The target is a response regulator transcription factor from Nocardioides.

Target sequence: MTSPVSTVAVVSPLDVVSAGLTAMLSHHPDRVAVVELSTGADAHDPDVILYDAVGLHQGDGADLEFYVNSTVSAVLVVSQDLRPDLAARALARGADGFFSLGVDDDELLSAVLSATPVGVGVAATSGAVGSTDAEAVGHRLGHDVGLTPREVDVLSLITQGLSNQEIAERSYLSINSVKTYIRSAYRRIGVSSRSQAVVWCLQHGFSSDRSA

Starting minibinder sequence: GYTFRYYPPGESEPIEGLTLEELEALVADLPDDTTLIIRAVLGGNVYFFIFKRRNYDQFVEAWEQRLAELERQQ

This is the structural model for those sequences.
Amino acid sequence: MTSPVSTVAVVSPLDVVSAGLTAMLSHHPDRVAVVELSTGADAHDPDVILYDAVGLHQGDGADLEFYVNSTVSAVLVVSQDLRPDLAARALARGADGFFSLGVDDDELLSAVLSATPVGVGVAATSGAVGSTDAEAVGHRLGHDVGLTPREVDVLSLITQGLSNQEIAERSYLSINSVKTYIRSAYRRIGVSSRSQAVVWCLQHGFSSDRSA
Amino acid sequence: GYTFRYYPPGESEPIEGLTLEELEALVADLPDDTTLIIRAVLGGNVYFFIFKRRNYDQFVEAWEQRLAELERQQ
């Protein structure tokens, strides 16, 4: 599963911002595809979410935190101008970056492509400590699809209902690293959203129980 | 520990491993309407900043506020 085209969703309470960004990105259909955020069985985490900083000003940022915690998307907060206080708040809430809307078509495209997570192919299944790991075949959760132990761990925590931030805290990882492991796991099991991953995991022996 | 990566316009190769001082030196003479694309790495986190050169001081302020917040993390 490779995507030569970066997928981008735009989130803004202002229809003119959504329509403007969509129109600019639509000039490059060979490089980016604007998609709508969706839930359910057909949900697909986009590569990039462009989140209008007005949402931080008008609300408590709960929807920003939702995208950060429930998707593997790179979340870029966008604003008319670069306000240091809004940028700092966005980063504190787990956003992957901030950019000013004072850009043209090509600059917006470059921003999206630069932020698109780079999946450089197959994550090595080798967490092997020694040379005999290939000979010591054990039956493990997710082994049939080539999940690494770390990928199994993050999928287990996802199935238990932990957010990306909670996974990061429990695992002593950055949220960026957590998203990277989750993207790799999604690729291996053939899903494209958290809800699809939970369904897959429950069907393949993972438990939703946080405590017995 | 943090470093920056700067993507010069029209170049295929970014300039990596930059301190804030080195970044400032690289962009100091660019026109005000030049768009800067900067990737920052801090403690395993990756951040992206895209803005016009005229807003460079606001970028530095935002970055320093983020660093201060991390140092005060309690």
């Amino acid at each position: 599963m490779t995507s030569p085209v970066s997928t981008v969703a735009v989130v803004s309470p202002l229809d003119v911002v959504s329509a403007g960004l969509t129109a600019m990105l639509s000039h490059h259909p060979d490089r980016v595809a604007v998609v709508e955020l969706s839930t359910g069985a057909d949900a697909h985490d986009p590569d990039v979410i462009l989140y209008d900083a007005v949402g931080l000003h008008q609300g408590d940022g709960a929807d920003l935190e939702f995208y950060v915690n429930s998707t593997v998307s790179a979340v870029l907060v966008v604003s008319q101008d670069l306000r240091p206080d809004l940028a700092a708040r966005a980063l504190a809430r787990g956003a992957d970056g901030f950019f000013s809307l004072g850009v043209d078509d090509d600059e917006l495209l470059s921003a999206v492509l630069s932020a698109t997570p780079v999946g450089v192919g197959v994550a090595a299944t080798s967490g092997a400590v020694g040379s005999t790991d290939a000979e010591a075949v054990g039956h493990r959760l997710g082994h049939d699809v080539g999940l690494t132990p770390r990928e199994v761990d993050v999928l287990s925590l996802i199935t238990q209902g932990l957010s990306n931030q909670e996974i990061a805290e429990r695992s002593y990882l950055s949220i960026n690293s957590v998203k990277t492991y989750i993207r790799s796991a999604y690729r291996r099991i053939g899903v494209s959203s958290r809800s699809q991953a939970v369904v897959w995991c429950l069907q393949h022996g993972f438990s939703s129980d946080r405590s017995a | 520990g943090y470093t920056f990566r700067y993507y010069p316009p029209g170049e295929s190769e970014p300039i990596e491993g930059l301190t804030l001082e080195e970044l400032e030196a690289l962009v100091a003479d660019l026109p005000d309407d030049t768009t800067l694309i900067i990737r920052a790495v801090l403690g395993g986190n990756v951040y992206f900043f895209i803005f016009k050169r005229r807003n460079y001081d606001q970028f530095v302020e935002a970055w320093e506020q983020r660093l201060a917040e991390l140092e005060r993390q309690q």

All structures and outcomes described here come from computation, and none has been measured.

## Candidate 1: Lys52Glu

Binder Lys52, on strand 4, forms a salt bridge with target Glu107. Relative to the parent sequence (the best design so far), Lys52Glu is predicted to weaken the association. The variant cannot be placed reliably on the target, plausibly because two repelling carboxylates replace a complementary charge pair. Lys52 stays.

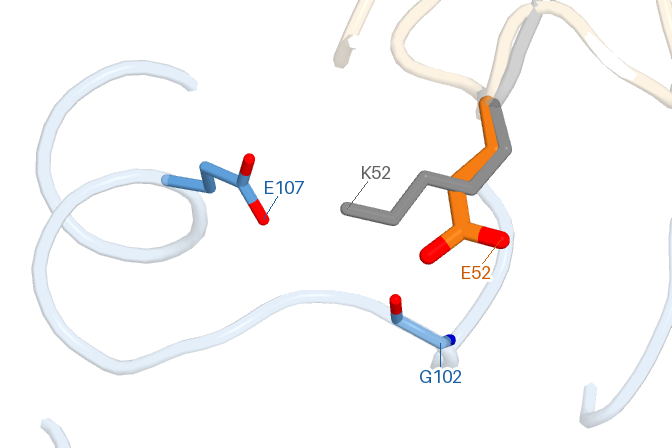
Lys52Glu overlaid on the parent pose near target Gly102 and Glu107, with the old side chain gray, the new one orange and target residues blue. Each close-up shows one of several predicted models, with close polar atoms joined by dashes; the text goes by what most predictions agree on, which may be fewer bonds.

## Candidate 2: Phe59Arg

Phe59, on binder helix 2, only grazes target Leu82. For Phe59Arg, we would expect weaker binding than the parent's. No dependable pose emerges, and so slight a contact explains little, though the ring may support the binder's own fold. Phe59 is retained.

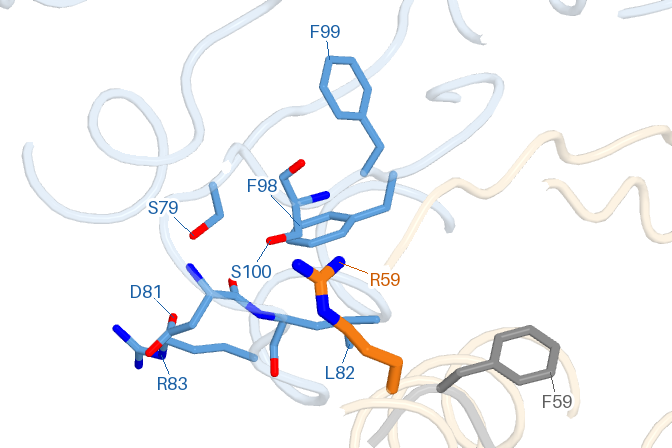
Phe59Arg overlaid on the parent pose near target Asp81, Leu82, Arg83 and Phe98.

## Candidate 3: Ala62Tyr

Binder Ala62, also on helix 2, rests against target Pro84. With Ala62Tyr, predicted binding deteriorates. The variant's placement is uncertain, but a phenol ring may be too large for a space that suits a methyl group. Alanine stays.

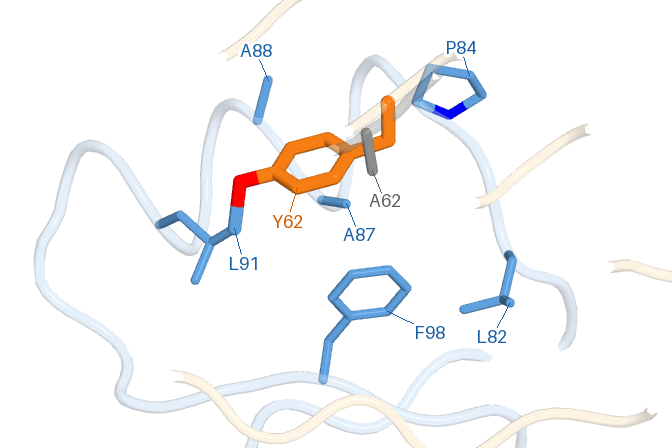
Ala62Tyr amid target Pro84, Ala87, Ala88 and Phe98.

## Candidate 4: Gln65Val

One helical turn along, binder Gln65 lies against target Pro84 and Ala88. The computed effect of Gln65Val on binding is neutral. Valine keeps only the Ala88 contact, while binder Phe48 gains one with target Leu76. The glutamine amide appears dispensable, but the substitution offers no advantage and is not carried forward.

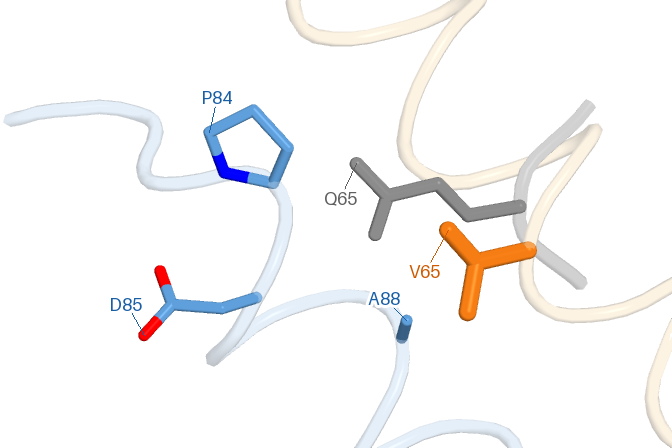
Gln65Val beside target Pro84, Asp85 and Ala88.

## Candidate 5: Tyr47Gln

Tyr47, on binder strand 4, leans on target Leu91. Relative to the parent sequence, Tyr47Gln does not alter the modelled association. Glutamine still touches Leu91 and hydrogen-bonds to the target backbone at Leu91 and Ala95. Elsewhere, binder Arg39 bonds to the backbone of target Ser114, and binder Gln65 leaves target Ala88. The new hydrogen bonds may merely repay the cost of taking polar groups out of water. Tyr47 remains.

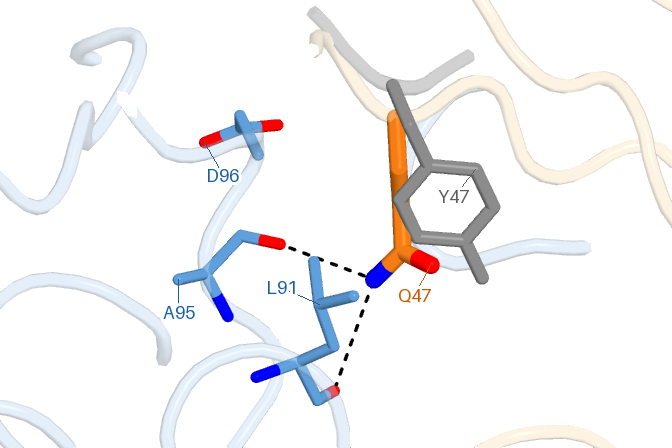
Tyr47Gln with target Leu91, Ala95 and Asp96.

## Candidate 6: Asn45Arg + Ala62Tyr

Binder Asn45, on strand 4, brushes target Ser174, Ile175 and Asn176, while binder Ala62 meets target Pro84. We would expect this variant to bind more weakly than the parent. Its pose is unresolved. Ala62Tyr is unfavorable alone and could account for the result, leaving the effect of Asn45Arg unknown. Neither is kept.

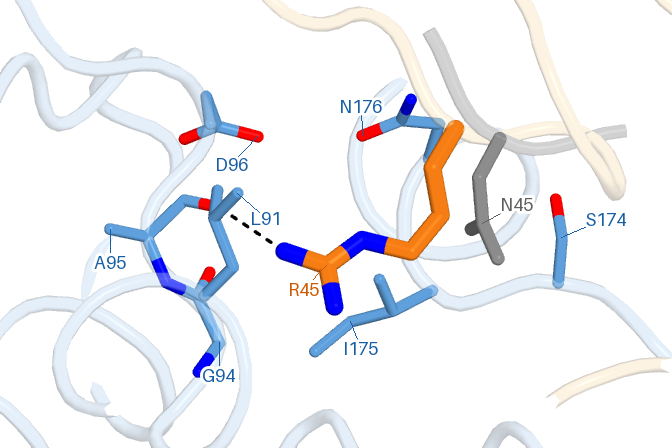
Asn45Arg near target Asp96, Ser174, Ile175 and Asn176.

## Candidate 7: Gln58Tyr

Gln58, on binder helix 2, contacts target Leu82 and Pro84. For Gln58Tyr, binding is predicted to deteriorate. There is no trustworthy complex to show why, although a rigid ring may fit this surface less readily than flexible glutamine. The parent sequence stands.

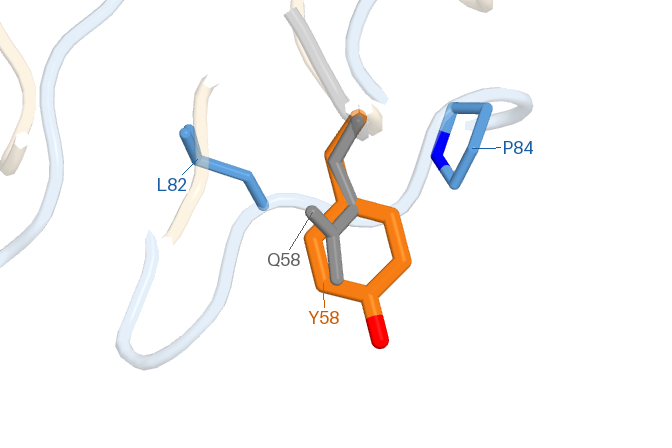
Gln58Tyr beside target Leu82 and Pro84.

## Candidate 8: Arg66Phe

Binder Arg66, on helix 2, lies against target Leu91. The predicted effect of Arg66Phe on binding is positive and large. Phenylalanine covers Ala88, Leu91 and Ala92 on a target helix. Binder Glu69 also reaches Ala92, while binder Gln65 releases Ala88. This nonpolar patch likely suits an aromatic ring much better than a charged guanidinium group, which is costly to bury. The variant becomes the parent sequence.

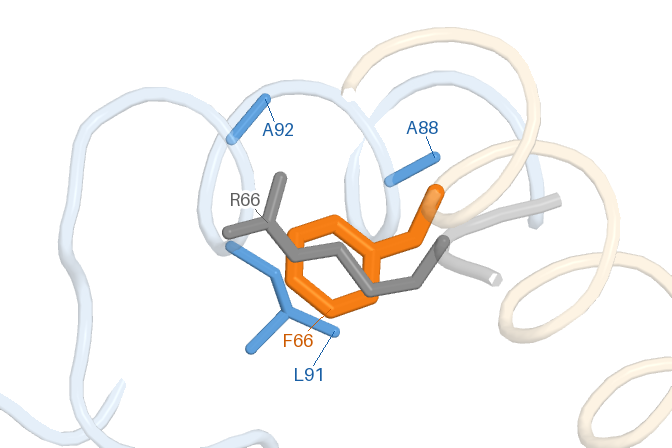
Arg66Phe with target Ala88, Leu91 and Ala92.

## Candidate 9: Phe66Met

Binder Phe66 now spans target Ala88, Leu91 and Ala92. Relative to this parent, Phe66Met weakens the computed association. Methionine touches the same residues, so the identity of the partners does not explain the loss. A flat, rigid ring may cover them more fully than a flexible chain. Phe66 stays.

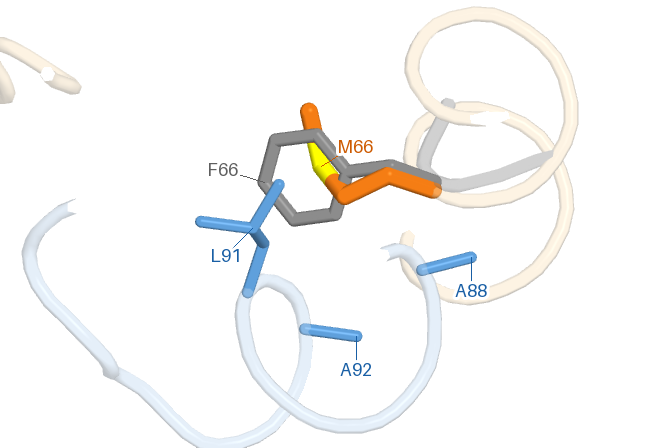
Phe66Met with target Ala88, Leu91 and Ala92.

## Candidate 10: Val46Ile

In the current parent, Val46 on binder strand 4 makes a backbone hydrogen bond to target Asn176. For Val46Ile, we would expect binding on par with the parent's. The bond persists, as is reasonable for a main-chain interaction, and the extra carbon finds no new partner. Valine is retained.

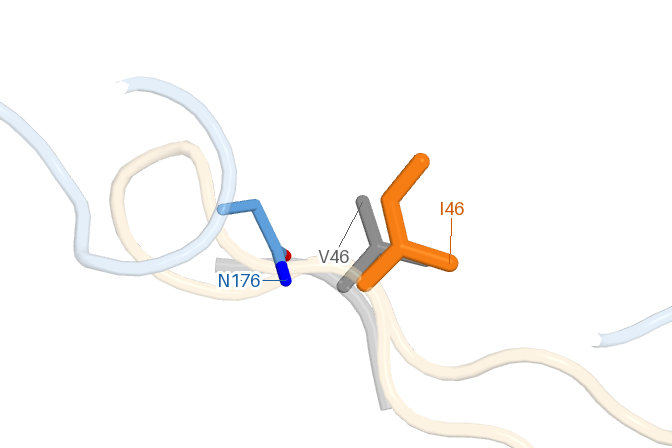
Val46Ile beside target Asn176.

## Candidate 11: Val46Glu + Ala62Arg

Binder Val46 bonds through its backbone to target Asn176, and binder Ala62 sits on target Pro84. With Val46Glu + Ala62Arg, predicted binding deteriorates sharply.

Glu46 keeps the backbone bond. Arg62 forms a salt bridge with target Asp81 and touches target Pro84 and Phe98, while binder Lys52 gains a salt bridge with target Asp104 and further contacts with target Glu107. However, binder Thr35 loses its hydrogen bond to Glu107, and binder Ile50 loses both its backbone pairing with target Phe98 and its contact with target Phe99. Bulk at position 62 may pry the paired strands apart, consistent with the Ala62Tyr result, but the new charge at position 46 could also contribute. Both substitutions are dropped.

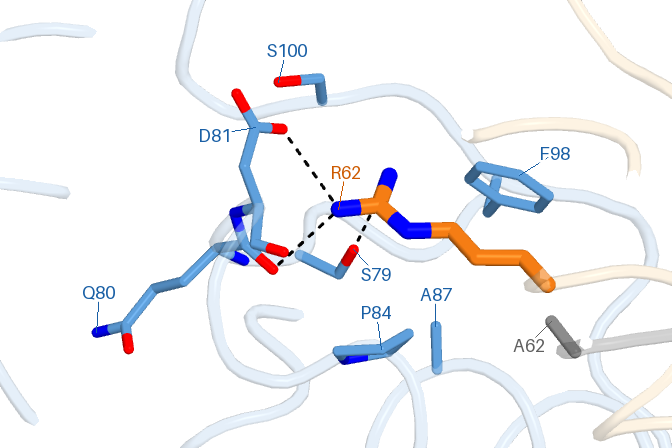
Ala62Arg amid target Asp81, Pro84 and Phe98.

## Candidate 12: Ile37Asn + Ile50Leu

Ile37, on binder strand 3, makes only glancing contact with target Ser110. Binder Ile50, on strand 4, pairs its backbone with target Phe98 and Ser100 and sets its side chain against target Phe99 and Ala111. The modelled effect of Ile37Asn + Ile50Leu on binding is positive.

Leu50 preserves those interactions and also reaches target Val103, whereas Asn37 has no persistent target partner. Binder Phe48 and Glu69 lose contact with target Ser114 and Ala92, respectively. Leucine branches farther from the backbone and may fill this hydrophobic site better, but neither substitution is tested alone. Both enter the parent sequence.

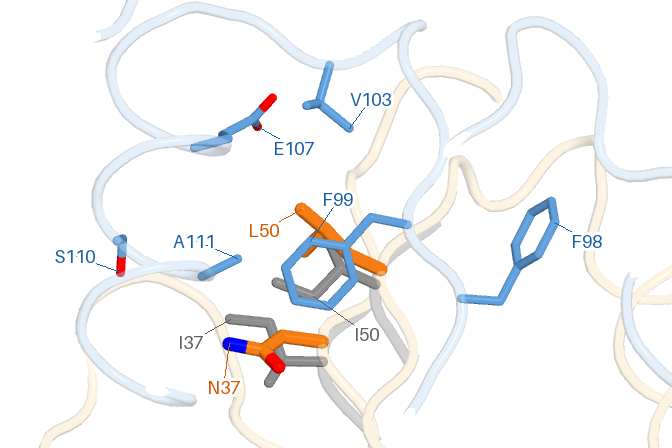
Ile37Asn + Ile50Leu near target Phe99, Val103, Ser110 and Ala111.

## Candidate 13: Asn55Glu

Asn55, in a binder loop, touches target Leu82. Relative to the parent sequence, Asn55Glu is predicted to strengthen the association. Glutamate maintains that contact and adds hydrogen bonds to the Leu82 backbone and to target Ser100. Its longer side chain probably brings acceptor oxygens within reach of these donors. Glu55 is carried forward.

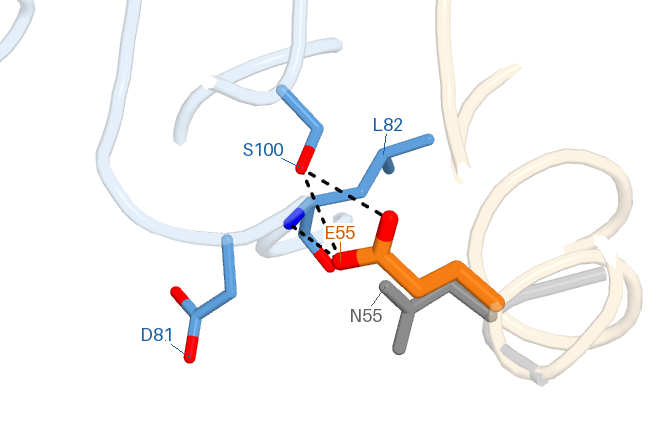
Asn55Glu with target Asp81, Leu82 and Ser100.

## Candidate 14: Val46Thr

Binder Val46 now only skims target Asp96 and Asn176. For Val46Thr, we would expect binding to match the parent's. Threonine makes the same marginal contacts. Together with Val46Ile, this suggests that similar beta-branched side chains are interchangeable here. Valine stays.

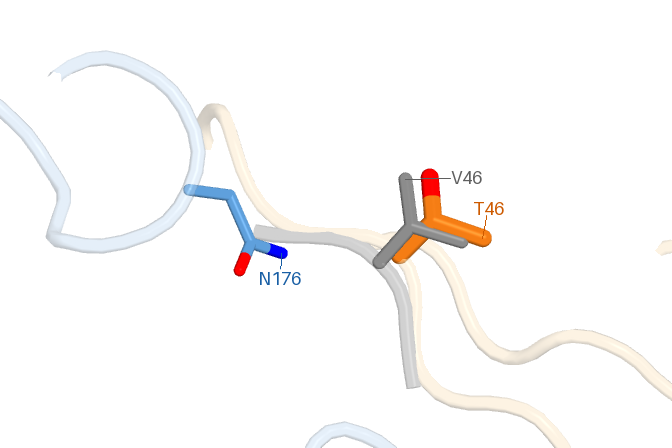
Val46Thr beside target Asn176.

## Candidate 15: Phe66Tyr

The ring of binder Phe66 covers target Ala88, Leu91 and Ala92. With Phe66Tyr, predicted binding persists essentially unchanged. Tyrosine holds Leu91 and Ala92, though not Ala88. Since it matches phenylalanine where methionine and arginine fall short, the aromatic ring is likely the useful feature. Phe66 is retained.

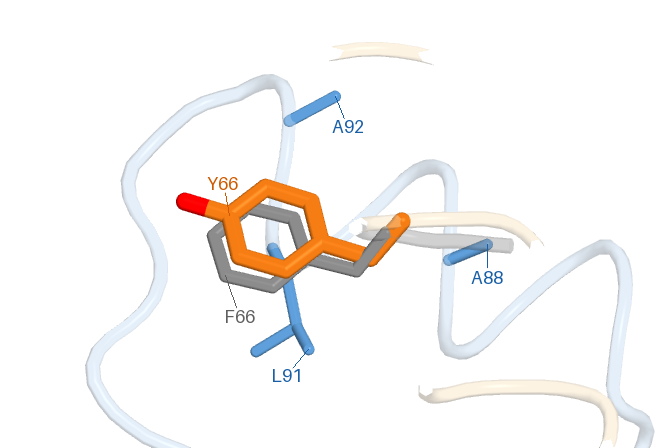
Phe66Tyr with target Ala88, Leu91 and Ala92.

## What the target favors

The best design overall is candidate 13, which carries Ile37Asn + Ile50Leu + Asn55Glu + Arg66Phe. Its interface is modelled with confidence, and its predicted binding is far better than that of the starting design.

Final sequence: GYTFRYYPPGESEPIEGLTLEELEALVADLPDDTTLNIRAVLGGNVYFFLFKRREYDQFVEAWEQFLAELERQQ

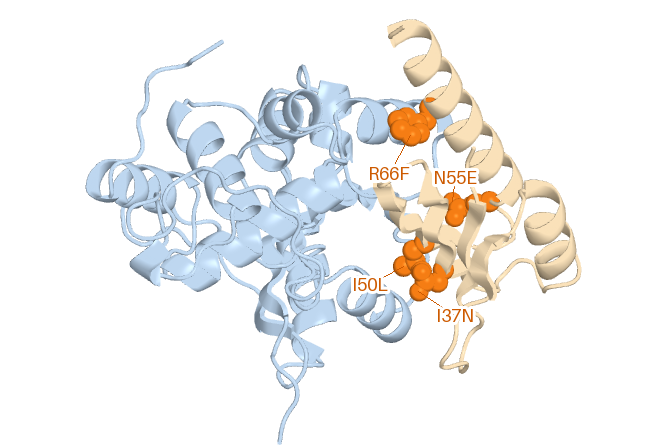
The final complex, with the target pale blue, the binder pale orange and side chains that differ from the start as orange spheres.

The predictions favor a binder that pairs strand with strand, the backbones of binder Phe48 and Leu50 bonding to target Asp96, Phe98 and Ser100. Nonpolar side chains surround this pairing, with binder Phe49 on target Leu91 and Phe98, binder Phe51 on target Leu82, and binder Leu50 (favored together with Asn37) on target Phe99, Val103 and Ala111. On binder helix 2, they favor an aromatic ring at position 66, over target Leu91 and Ala92. Among polar residues, they prefer binder Lys52 opposite target Glu107, and binder Glu55 within reach of target Leu82 and Ser100.

Binder positions 46, 47 and 65 tolerate the single substitutions examined. The predictions disfavor an acidic residue at 52, tyrosine at 58, arginine at 59 and bulk at 62, where alanine appears to suit the space beside target Pro84. New salt bridges seem a poor exchange when they come with a loss of backbone pairing.